Mutating a minibinder against mitochondrial methylmalonyl-CoA epimerase

Target, mitochondrial methylmalonyl-CoA epimerase: MRRVVKAAALAAGATGLFSRVQTSVAIGRSFSTPQSQFQESSPVWKLGRLNHVAVAVPDLEKASSFYRDVLGAQVSEVVPLPEHGVSVVFVNLGNTKMELLHPLGSDSPITGFLQKNKAGGMHHVCIEVDNISAAVMDLKKKKIRSLSDEAKIGAHGKPVIFLHPKDCGGVLVELEQA

Starting minibinder, the first template: SEAERLARRFRRLYRRYERGERSDDLKDEIDDFLDDAKRYMDRNDLPEDQGYPGQKVRGQYATLREIRRELQ

A model of the two together, with the target as the first chain:
Amino acid sequence: MRRVVKAAALAAGATGLFSRVQTSVAIGRSFSTPQSQFQESSPVWKLGRLNHVAVAVPDLEKASSFYRDVLGAQVSEVVPLPEHGVSVVFVNLGNTKMELLHPLGSDSPITGFLQKNKAGGMHHVCIEVDNISAAVMDLKKKKIRSLSDEAKIGAHGKPVIFLHPKDCGGVLVELEQA
Amino acid sequence: SEAERLARRFRRLYRRYERGERSDDLKDEIDDFLDDAKRYMDRNDLPEDQGYPGQKVRGQYATLREIRRELQ
């Protein structure tokens, strides 16, 4: 790994002789030590698996019965999540799951979605990440809007963050710490 | 925070409606809430159609807008 530093120093050298000393590689700004200051490279993170696809439904029992009785899926009991304003049913597909969401309480965040999509619809996707703190920092540098400043504990007890759909091709993307 | 103040106003207005109030005062205060919630959501660039678990203002807005239509 430390021998790779010589190769990294030559990466620019392969392209131009006028940067032959790579003296500008460690720009010693007012940050701190050259390597620890602001971490000149972004923190490492990567996507993992698709954790779930969330579907808002107007009738939770009817939707559950479709997946269970018509498609033969493994379907959970209803799980009320009043702090999140939804009731959830999990449809286990093995490699991922569907989450069937129905409004719970007078201020459910999905009430407006169902008012505009009376038959229901796909609401968001959740993709796992191996380091959500690193992902949040890197996405901010890339000007991808998140819907909160920091990750928050989600419905699964893990840190999550939602990204603005206008920056994600119209899809509401949730990132969840694996 | 402004979201917390909006949430408290929502709960007070919703409770008055639930107890049976149908007054012009309630209608006016709901209209004021809808205006303020809309401005809050616009200033914070919140998704227009997709509420999410951390965004109760969109749901509060949707619920009181429907109630306001019923009070006409």

Nothing here is measured in a laboratory: every structure and every effect on binding is a computed prediction.

Step 1. K56, in the binder's third helix, rests against target D107. Engineered into the template, the K56Y mutation is predicted to loosen binding. The variant has no reliable modelled placement, so the tyrosine's contacts are unknown. A flexible, positive side chain probably suits the neighbouring aspartate better than a bulky, neutral ring. The template keeps K56.

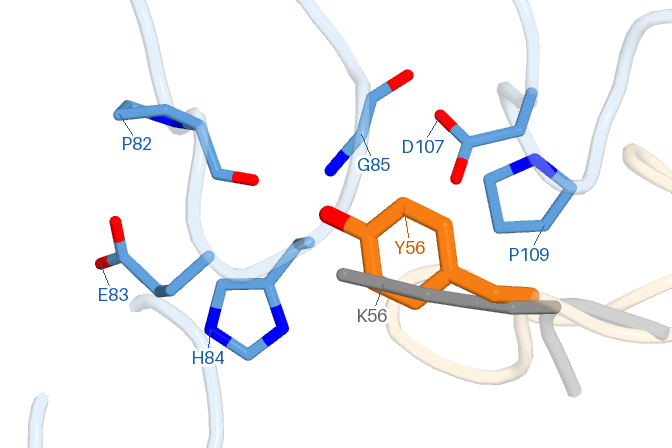
K56Y near target E83, H84, D107 and P109, with the old side chain gray, the new one orange and target residues blue. These views use one predicted model apiece and draw its polar contacts as dashes; some don't hold up in repeat predictions, and the text doesn't count them.

Step 2. G59R adds a long, charged side chain to the binder's third helix, where glycine just grazes the target loop from S106 to P109. The substitution is predicted to reduce affinity sharply, and no dependable complex emerges. Although arginine could in principle pair with target D107, the helix probably passes too close to the loop to admit it. G59 stays.

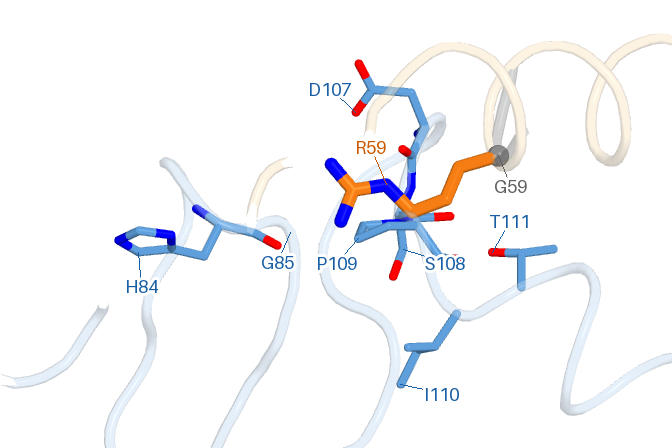
G59R, laid onto the template's pose, with target D107, S108, P109, I110 and T111.

Step 3. L46H/P53H changes two residues in the binder's interface loop: L46 skims target H164, while P53 nestles against target H84 and F162. The complex bearing both mutations is likely far looser than with the template, and its geometry is uncertain. Polar rings may be poor substitutes for these nonpolar side chains, and the loop may miss proline's stiffness, but the two effects cannot be separated. Neither mutation is kept.

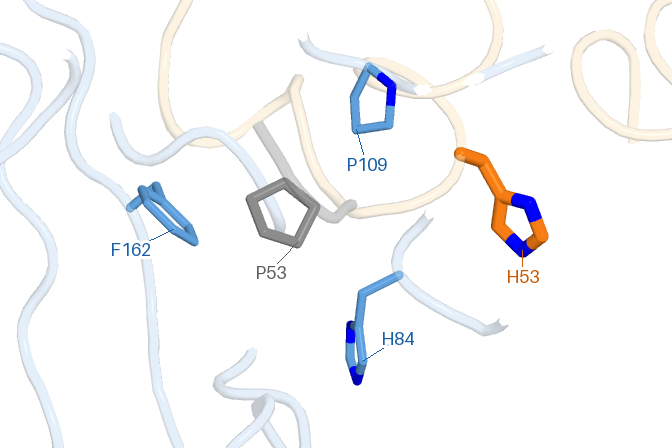
P53H, laid onto the template's pose, with target H84, P109 and F162.

Step 4. G51A adds a methyl group to the binder loop, at a residue whose backbone hydrogen-bonds to target H123. Predicted binding holds about steady. Alanine keeps that bond and meets target P109. Binder P47 also gains contact with target H164, while binder Y52 loses its hydrogen bond to the backbone of target L147. There seems to be room for a methyl, with gains and losses roughly cancelling. The template is unchanged.

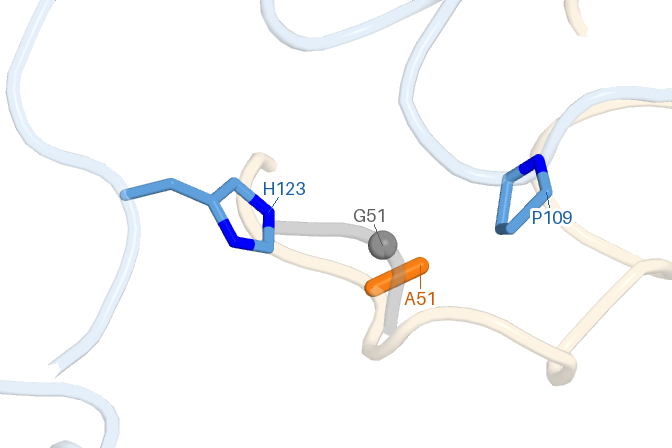
G51A with target P109 and H123.

Step 5. Y14, in the binder's first helix, lies against target S106. Introduced into the template, the Y14Q mutation loosens predicted binding and leaves the binder without a trustworthy placement. Glutamine is polar and mobile, so it probably cannot reproduce the broad, rigid face that tyrosine offers the target loop. Y14 is retained.

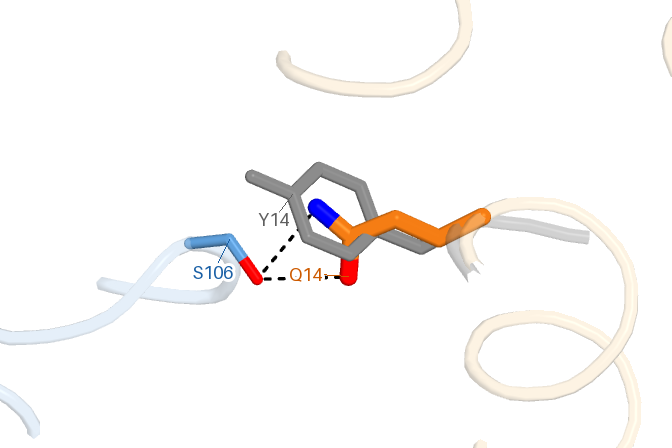
Y14Q with target S106.

Step 6. A62, in the binder's third helix, lightly contacts T111, G112 and Q115 in a target helix. The A62Q substitution is predicted to be roughly neutral with respect to affinity. Glutamine brushes only T111 and G112, and binder P53 shifts from target F162 to V86. The longer side chain apparently fits without finding a useful partner, and the template keeps alanine.

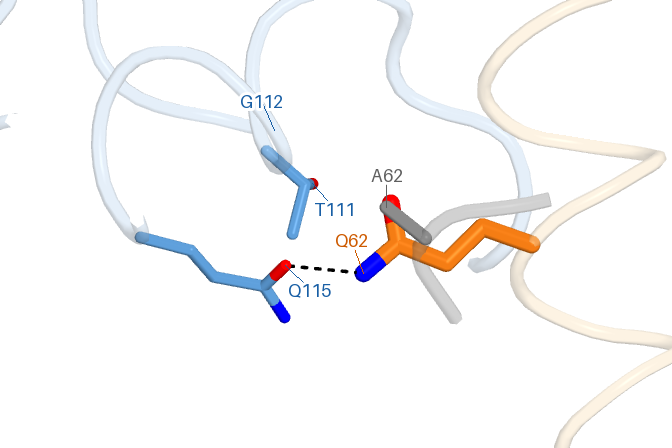
A62Q with target T111, G112 and Q115.

Step 7. G59P places a ring at the binder glycine that skirts target residues S106 to P109. The complex bearing G59P is likely much looser than with the template, and no convincing arrangement is found. Like arginine, proline adds bulk where space seems scarce. It also lacks a backbone amide hydrogen and may distort the helix. The mutation is dropped.

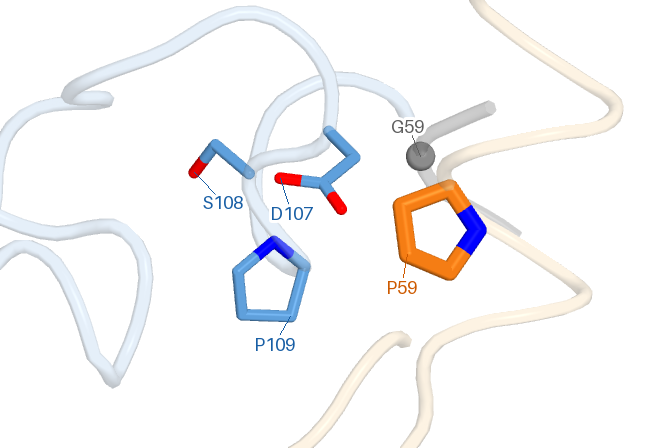
G59P with target D107, S108 and P109.

Step 8. F10, in the binder's first helix, presses against target S106 and D107. For F10D, predicted binding is far lower, and the binder's position is unresolved. The likely cost is the loss of a large aromatic surface, perhaps compounded by a new negative charge beside target D107. The template keeps F10.

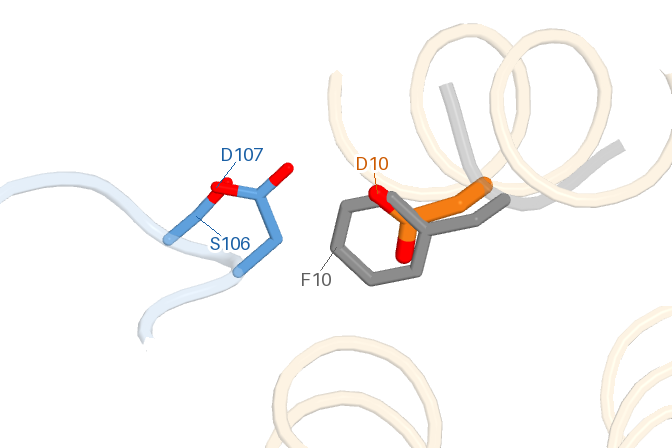
F10D with target S106 and D107.

Step 9. G59Y tries an aromatic side chain at the binder glycine facing the target's S106 to P109 loop. Built into the template, the mutation is predicted to loosen binding greatly, again with no credible complex. Charged, cyclic and aromatic replacements now fare alike, which suggests that this close approach leaves little room for a side chain of any chemistry. Glycine remains.

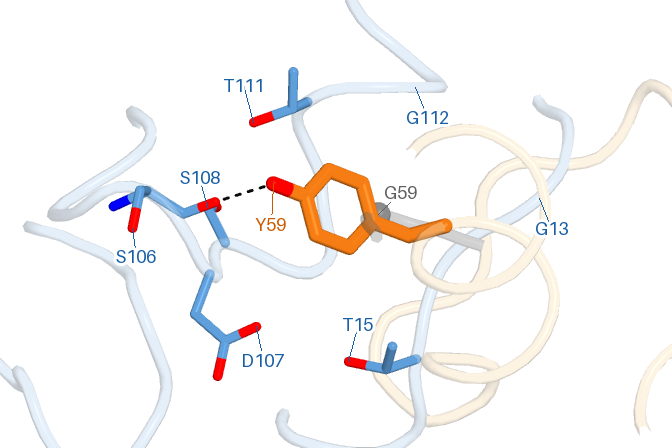
G59Y with target S106, D107, S108, T111 and G112.

Step 10. P47, in the binder loop, sits against target L147 and P165. The P47A substitution markedly reduces predicted affinity, and the variant cannot be placed with confidence. Alanine offers less nonpolar surface and frees a backbone that proline restrains. The ring may therefore both cover this patch and hold the loop in shape. P47 is kept.

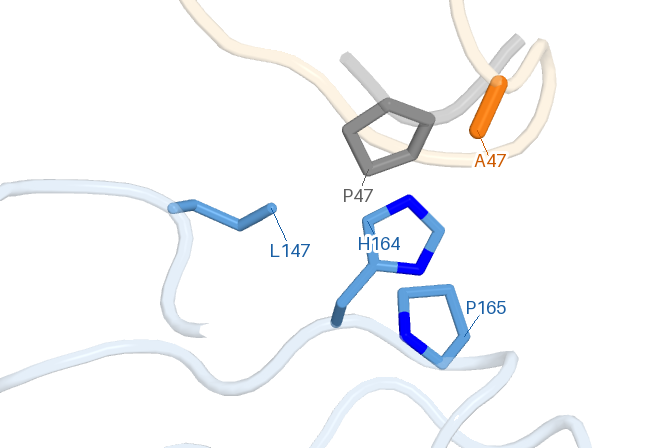
P47A with target L147, H164 and P165.

Step 11. Q55E turns an amide into an acid at the end of the binder loop, where glutamine only brushes target P109. The complex bearing Q55E is likely tighter than with the template. Glutamate makes glancing contact with target D107 and P109. Binder L46 takes over from P47 against target L147 and P165, and binder Q50 leaves target F113. No new salt bridge explains the gain, which may come from a resettling of the loop. The Q55E variant becomes the template.

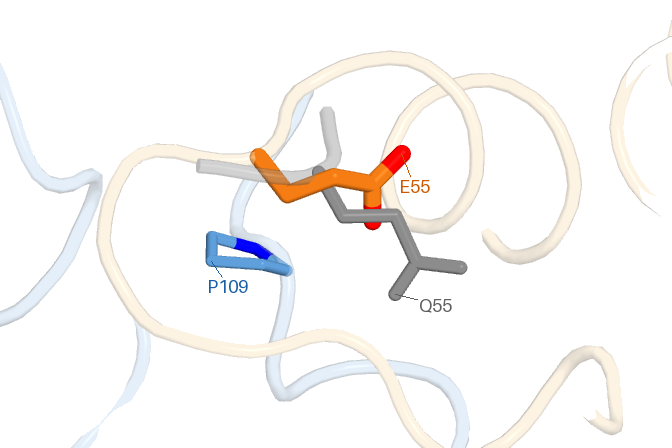
Q55E with target P109.

Step 12. R58N/Q60M alters two residues in the binder's third helix: R58 has no persistent target contact, and Q60 leans on target D107. For this pair, predicted binding is higher. N58 just reaches target P109, and M60 only grazes D107. In the binder loop, D45 settles against target R145 and P47 against L147 and H164, while L46 leaves target P165 and Y52 loses its hydrogen bond to the L147 backbone. The benefit may be indirect, and neither mutation can be credited alone. Both join Q55E in the template.

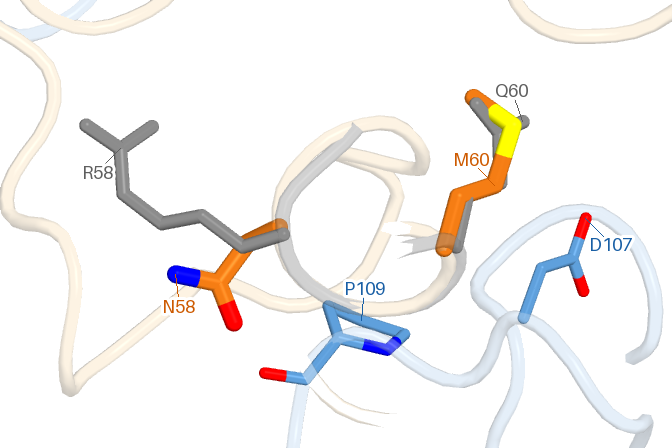
R58N/Q60M with target D107 and P109.

Step 13. F10L puts a smaller, still hydrophobic residue in place of the binder ring that covers target S106 and D107. Engineered into the template, the mutation is predicted to loosen binding substantially. Leucine makes only faint contact with those two residues. Binder K56 gains a hydrogen bond to the backbone of target E83, and binder T63 moves against S106, but these do not compensate. Together with F10D, this suggests that the site needs the ring's size and flat shape, beyond mere hydrophobicity. F10 stays.

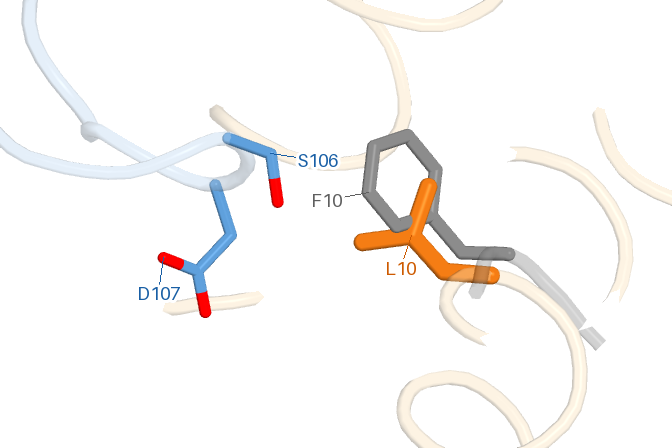
F10L with target S106 and D107.

Step 14. In the current template, binder P53 fits against H124 and F162, both in target strands. The P53K substitution is expected to reduce affinity severely, and it yields no reliable complex. A compact, rigid residue probably suits these rings better than a long, charged one. The same preference would fit L46H/P53H, although that variant carries a second mutation. The template keeps proline.

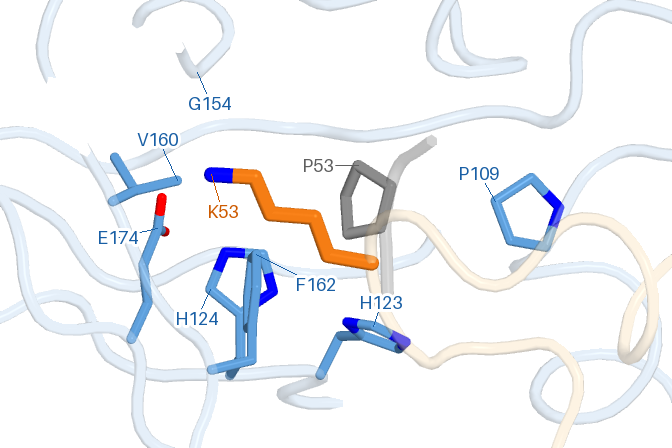
P53K, laid onto the template's pose, with target P109, H123, H124, F162 and E174.

Step 15. Y61F removes a hydroxyl from a residue in the binder's third helix that makes no lasting contact with the target. The complex bearing Y61F is likely tighter than with the template. Phenylalanine has no regular target partner either, so the contacts do not explain the gain. Better packing within the binder is one possibility. The mutation is carried forward.

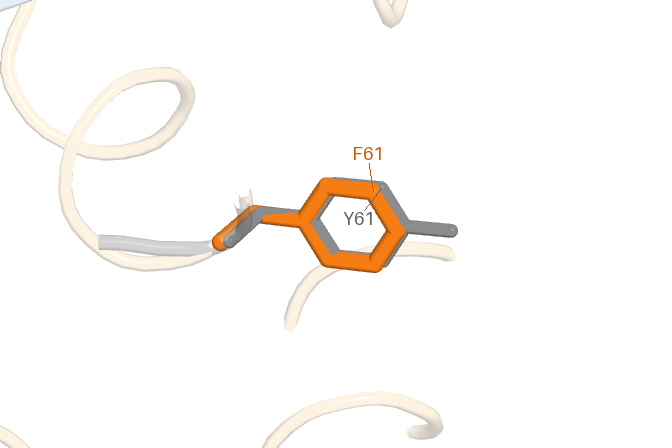
Y61F, with no target residue close enough to be drawn.

The best design overall carries Q55E/R58N/Q60M/Y61F. It is predicted to bind far better than the starting minibinder, with a confidently modelled interface.

Final minibinder: SEAERLARRFRRLYRRYERGERSDDLKDEIDDFLDDAKRYMDRNDLPEDQGYPGEKVNGMFATLREIRRELQ

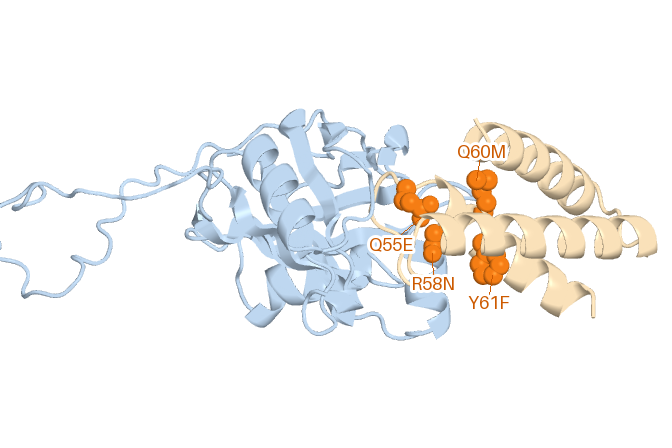
The whole final complex, with the target pale blue, the binder pale orange and the side chains that differ from the start as orange spheres.

For this target, the predictions favor a well-shaped binder loop supported by two helices. In the final model, binder D45 forms a salt bridge with target R145, and L46, P47, Y52 and P53 together cover a largely nonpolar surface that includes target L147, F162 and P165. Binder D49, Q50, G51 and G54 add hydrogen bonds involving backbone atoms, with target F113, H123, P109 and H84. Of these loop positions, 47 and 53 appear to need proline, whereas 51 tolerates alanine.

The target's S106 to P109 loop appears to prefer aromatic rings at binder positions 10 and 14, lysine over tyrosine at 56, and glycine at 59. Further along the third helix, binder T63 hydrogen-bonds to the backbone of target S106 and R65 to target Q115, while position 62 accepts alanine or glutamine. The predictions argue against adding bulk at 59, removing either ring or replacing the loop prolines. They favor keeping this central set intact and varying the residues around it, since E55, the N58/M60 pair and F61 all improve predicted binding with little or no direct target contact.